A minibinder against a Pseudomonas YCII-related protein

The target was a YCII-related domain-containing protein from Pseudomonas. Its sequence, which may represent a single domain, was: MLYAITLTYIESSDAINAVLDTHKNWLAHHLSTERILCAGPLAHGGGGFILAHAATLSEIEEMLADDPFVAEGLVRTDILAIQPALRATNFPGDWAEGAKPIAPGQG

The starting binder was a helical miniprotein of 93 residues: SVYARQAAAVERELLAEIRRILREAGFTEAEQEKVVNKRKELFRHRIRQSGSILRAQGASPAEAEEHLKHLKRLAVRDLRRLLERKGKAYLLR

This is the structural model for those sequences.
Amino acid sequence: MLYAITLTYIESSDAINAVLDTHKNWLAHHLSTERILCAGPLAHGGGGFILAHAATLSEIEEMLADDPFVAEGLVRTDILAIQPALRATNFPGDWAEGAKPIAPGQG
Amino acid sequence: SVYARQAAAVERELLAEIRRILREAGFTEAEQEKVVNKRKELFRHRIRQSGSILRAQGASPAEAEEHLKHLKRLAVRDLRRLLERKGKAYLLR
């Protein structure tokens, strides 16, 4: 399953900045293991977005538990679980198991 | 629903354990209430969204309860680590 995760800041920028480097190291670790597929700040500010892949919600919760933003209560976490049905052919199949690939110009 | 009853029971256990930890650490009742209210709101948010996801994944009532208890253990761990590493003043800000 794919998981769309929004982290919304609920504490001061000073509290966020105090652990920002640790949060980035946590992201880098999970990107290196391909648990996290991509991540970035929300375009309008106030938080970040994470796209992750896992078989179960418990795996996502265990990953999130070690994020200092989550562990220190600095963010509200919203999780949307997606069962991929369709994918572009360039989107890795391993990240969307069971999704039907759709080629460019298929119509 | 069975999940709502399970979640409410696990939340009560969490809040009782948080109050015990804070009392042992010397928090006043007013200070305990402040920390408990924030931790309760964060926990409620997580367990509220978990129910539909667990159902969609085919979780049994026993598997859902285990998931909730795991979230409780993580929440307790986080509080203890914050007390140890950041101290009382950080939790009260």

The site combined a helical surface rich in acidic residues, including target E61, E62, D66 and E72, with a strand that offered backbone hydrogen bonds at target T77 and I79. Target L57, I79 and A81 formed a hydrophobic patch. The binder met this surface mainly through its second and third helices. All structures and outcomes described here were computed, and none was verified by measurement. Each new design was made from, and compared with, the best so far, called the working design.

The first design carried H45W+H67M. In short, its predicted binding was far worse. In the second helix, binder H45 had hydrogen-bonded to target D78, whereas tryptophan only rested against it. In the third helix, methionine kept binder H67's contact with target L57 but lost its hydrogen bond to target S58. Either exchange of a polar bond for packing could have been responsible.

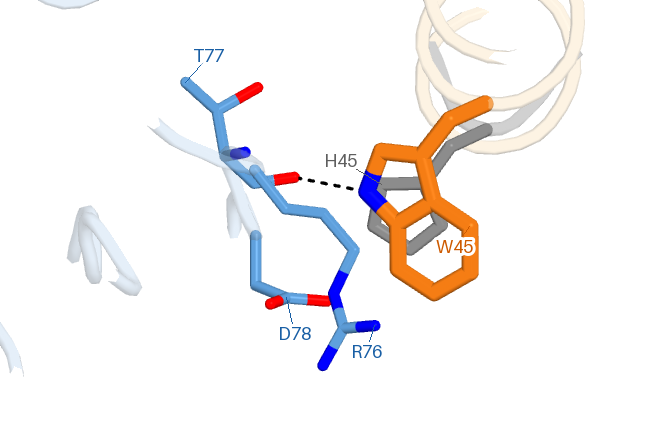
H45W beside target R76, T77 and D78, with the old side chain in gray, the new one in orange and target residues in blue. The close-ups each come from a single predicted structure, whose polar contacts are dashed; a bond that most other predictions lack is treated as absent in the text.

With R39E+L74I, the modelled complex seemed more loosely bound. Binder R39, in the second helix, had only grazed target A71, E72 and G73, and glutamate made no lasting contact. In the third helix, isoleucine lay against target A65 as leucine had. A negative charge near target E72 may have been unfavorable, although the two substitutions were not separated.

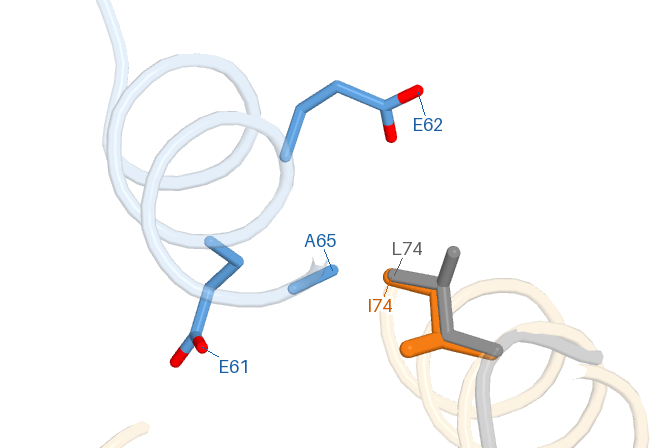
L74I with target E61, E62 and A65.

For I53V+L74S, the prediction was much poorer binding. Binder I53 had reached from the second helix across the hydrophobic patch, and the shorter valine no longer met target I79. Serine kept little of binder L74's contact with target A65. Both substitutions removed nonpolar surface from the interface, a plausible cause of the decline.

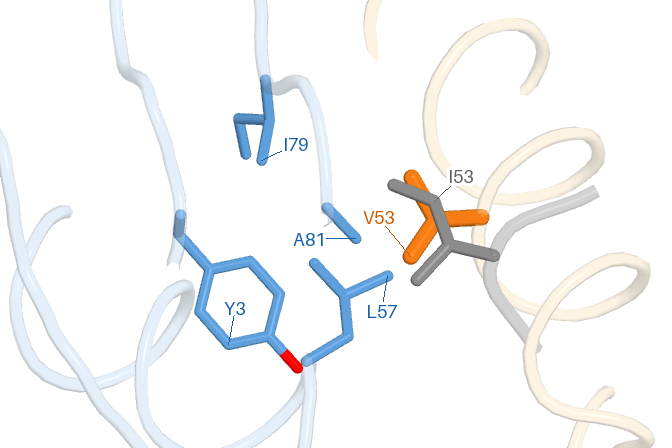
I53V with target Y3, L57, I79 and A81.

After H67F+D78R, the binder was expected to lose affinity relative to the working design. Phenylalanine lay against target L57, S58 and E61 but could not hydrogen-bond to the serine. Farther along the third helix, arginine kept binder D78's contact with target A71 and added a bond to the backbone of target V70. The new contacts apparently did not make up for hydrogen bonds lost here and elsewhere.

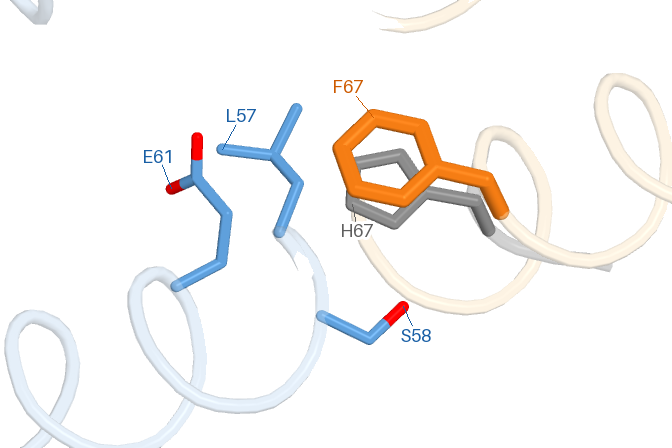
H67F with target L57, S58 and E61.

The Q49R+L82G design was compared with the working design, and its computed binding was judged worse. Binder Q49, in the second helix, had bonded to the backbone of target T77 and I79. Arginine gained a salt bridge to target E61 but gave up the bond to I79. Glycine removed binder L82's contact with target E72 and, being a poor helix former, may also have loosened the third helix.

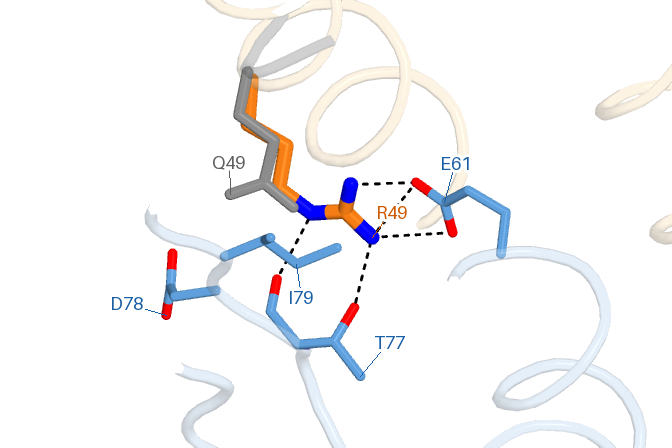
Q49R with target E61, T77, D78 and I79.

The short account of Q49F+R77N was far worse predicted binding. Phenylalanine, which has no polar side-chain group, lost both of glutamine's bonds to the target strand and lay against target L80 instead. Binder R77 had linked the third helix to target D66 and the backbone of A65, and asparagine held neither. Polar anchors thus disappeared from both helices at once, which probably explained the size of the loss.

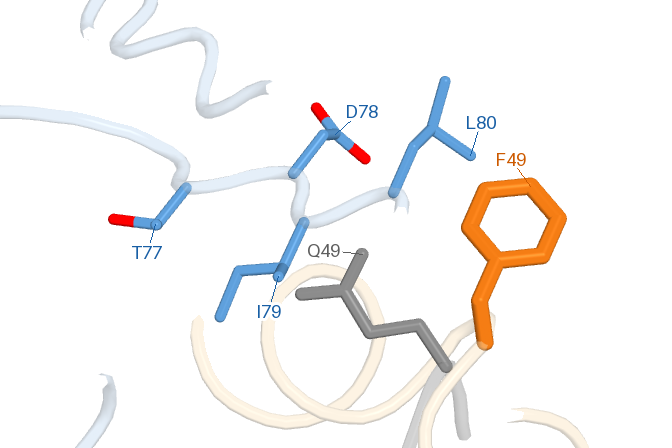
Q49F with target T77, D78, I79 and L80.

With L71K+K86R, both in the third helix, the complex was predicted to be less tightly bound. Lysine kept binder L71's packing against target E61 and added a salt bridge, while arginine preserved binder K86's bridge to target E72. These local contacts did not explain the result. Elsewhere, binder K38 lost its bond to target G73, and binder Y90 its packing against target E72.

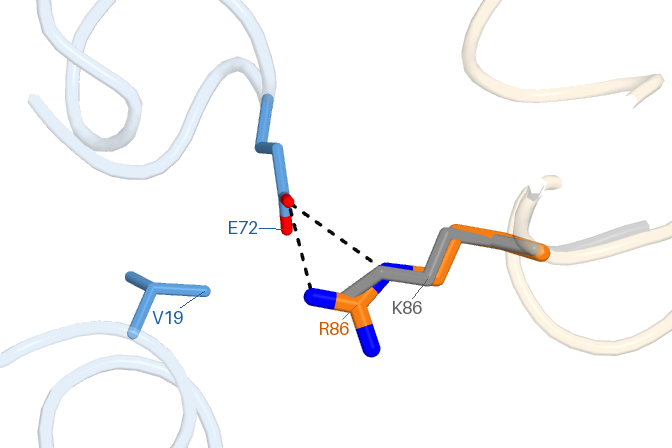
K86R with target V19 and E72.

The verdict on H70L+D78N was improved predicted binding. Binder H70, in the third helix, had hydrogen-bonded to target E62, and leucine instead fitted against both target S58 and E62. Asparagine kept binder D78's contact with target A71 and added a bond to the backbone of target A65. An amide can donate a hydrogen bond where a carboxylate cannot, and removing a negative charge probably suited this acidic surface. Neither substitution could be credited alone, and both passed into the new working design.

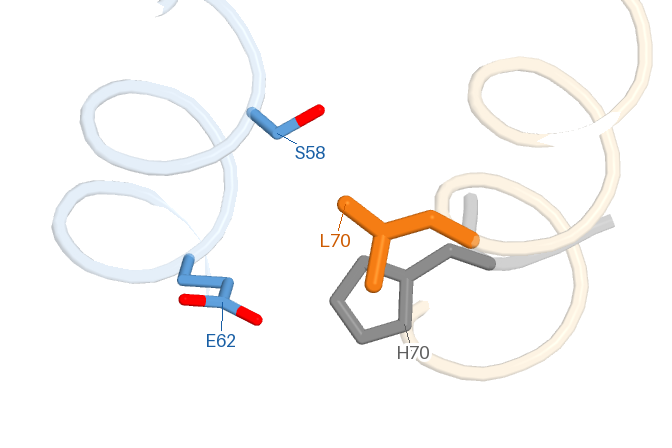
H70L with target S58 and E62.

After A4S+N78Q, the expected affinity was about level with that of the working design, which was retained. Binder position 4, in the first helix, had no lasting target contact in either form. Glutamine at binder position 78 bonded to the backbone of target V70 in place of A65, suggesting that either amide could find a partner. Binder K38 also lost its contacts with target E11 and G73, without evident net cost.

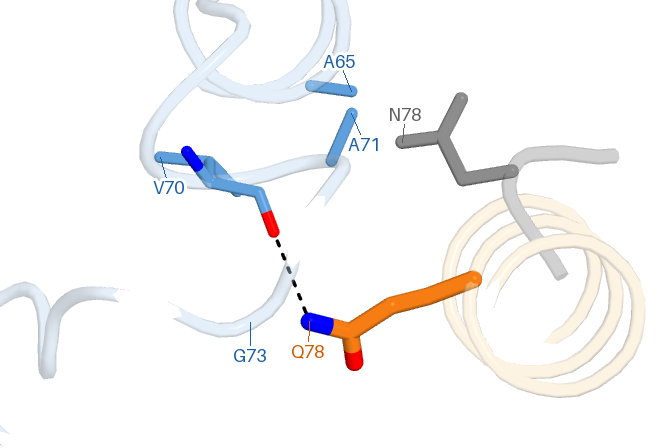
N78Q with target A65, V70, A71 and G73.

The Q57W design, set against the working design, was predicted to bind worse. Binder Q57, in the second helix, had hydrogen-bonded to target Y3, whereas tryptophan leaned on target M1. The polar contact appeared to be worth more here than packing by a large ring.

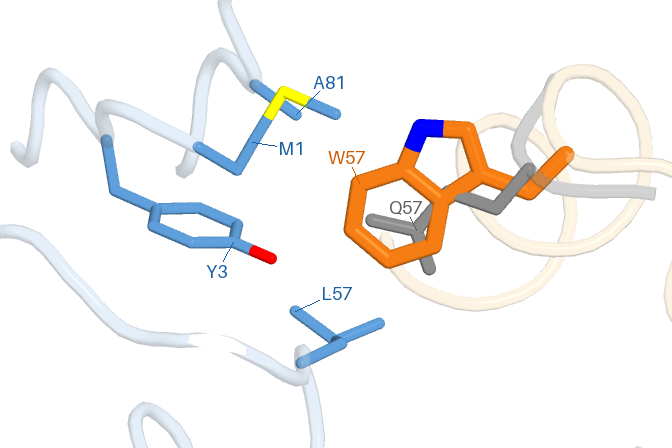
Q57W with target M1, Y3, L57 and A81.

Put briefly, H45Y gave far worse computed binding. Tyrosine packed against and hydrogen-bonded to target R76 and D78, but lacked histidine's bond to the backbone of target T77. This single substitution exposed binder position 45 as sensitive. Since tryptophan had kept that backbone bond in another poorly faring design, histidine's compact size may have mattered along with its particular bonds.

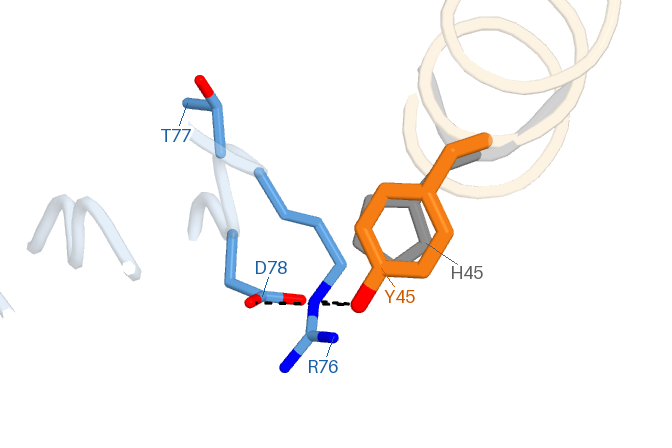
H45Y with target R76, T77 and D78.

With H67Q+K86R, the modelled complex seemed much more loosely bound. Glutamine kept binder H67's contact with target L57 and its bond to target S58, but no longer touched target E61. Arginine retained the salt bridge to target E72 without lysine's packing, and binder Q57 lost its bond to target Y3. These modest changes only partly accounted for so large a decline.

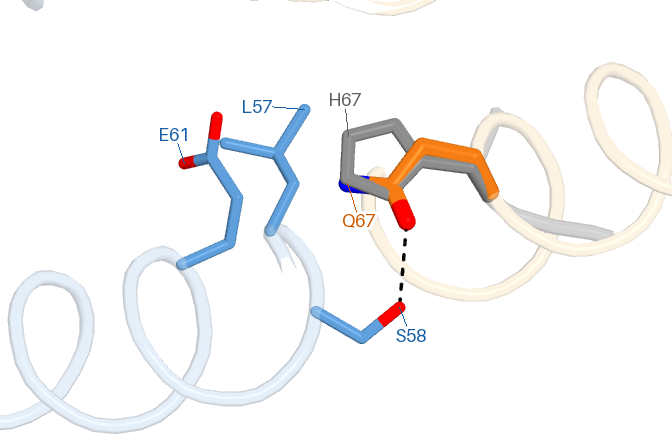
H67Q with target L57, S58 and E61.

For R46I, the conclusion was poorer predicted binding. Binder R46, in the second helix, had formed a salt bridge with target E61 and lain against target I79. Isoleucine merely brushed the glutamate, so the position seemed to need arginine's reach, its charge or both.

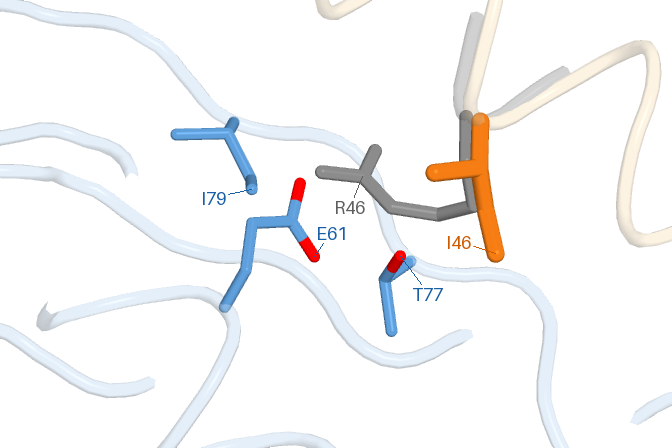
R46I with target E61, T77 and I79.

After H45F+L82M, the binder showed a computed loss of affinity against the working design. Phenylalanine rested on target R76 and D78 but made neither of histidine's hydrogen bonds. Methionine met target E72 much as binder L82 had. The contacts pointed to position 45 as the likelier cause, although the pairing left this unproven.

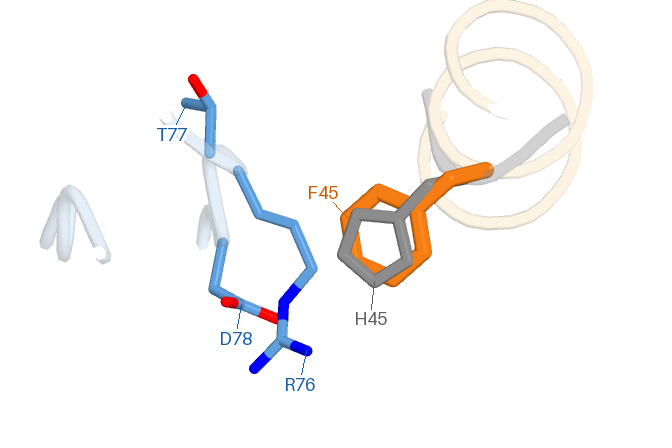
H45F with target R76, T77 and D78.

The S50A design was weighed against the working design, and its predicted binding was judged better. Binder S50, in the second helix, had lightly touched target L57 and E61, and alanine only grazed L57, so direct contacts explained little. Alanine favors helices more than serine does and may have steadied this one. Along it, binder R39 and Q49 gained bonds to the backbone of target A71 and T77, respectively, and binder L42 met target I10, though some other contacts lapsed. S50A was carried forward.

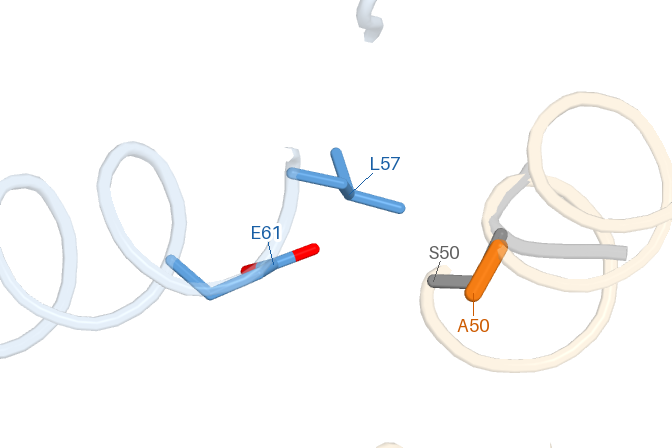
S50A with target L57 and E61.

In brief, K38Q+R77V was predicted to bind far worse. Binder K38, in the second helix, had engaged target E11 and G73, and binder R77 had paired with target D66. Neither replacement held a lasting contact, and a new bridge from binder R81 to target D66 apparently did not compensate. The earlier tolerated loss of K38's contacts hinted that R77 mattered more, but neither substitution was tested alone.

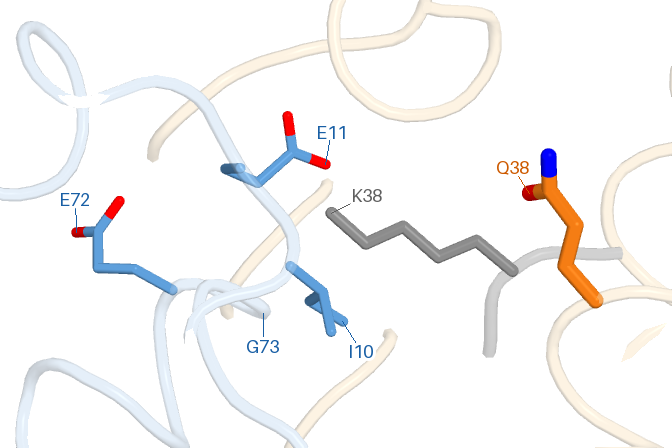
K38Q with target I10, E11, E72 and G73.

The best design overall was S50A+H70L+D78N. It was predicted to bind far better than the starting binder, through a confidently modelled interface. Its sequence was: SVYARQAAAVERELLAEIRRILREAGFTEAEQEKVVNKRKELFRHRIRQAGSILRAQGASPAEAEEHLKLLKRLAVRNLRRLLERKGKAYLLR

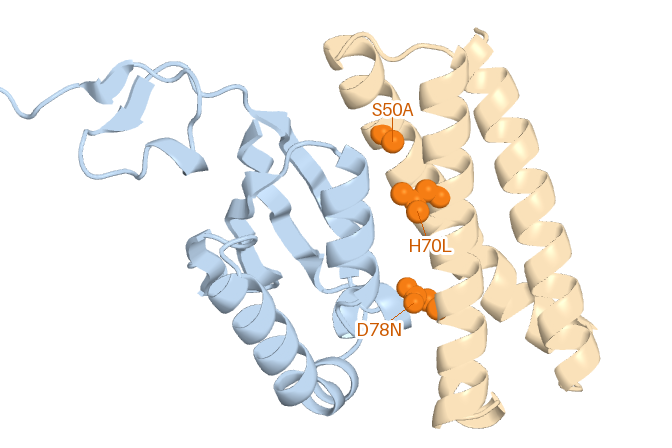
The whole final complex, with the target in pale blue, the binder in pale orange and the side chains changed by S50A+H70L+D78N as orange spheres.

Taken together, the predictions favored a binder that met the target strand with well-placed polar groups and the acidic helical surface with positive or neutral ones. On the binder's second helix, single substitutions supported histidine at 45 for target T77 and D78, arginine at 46 for target E61, alanine at 50, and glutamine at 57 for target Y3. Paired substitutions suggested, less firmly, keeping glutamine at 49 for the strand backbone and isoleucine at 53 for the hydrophobic patch, along with the basic residues at 38 and 39.

On the binder's third helix, where all the evidence came from pairs, the favored pattern was histidine at 67, leucines at 70, 71, 74 and 82, a neutral amide at 78, and R77 and K86 facing target D66 and E72. The predictions disfavored larger aromatic rings in place of the hydrogen-bonding residues, shortened hydrophobic side chains and the removal of basic residues facing the target's acids. An added salt bridge or broader packing did not in itself ensure better predicted binding.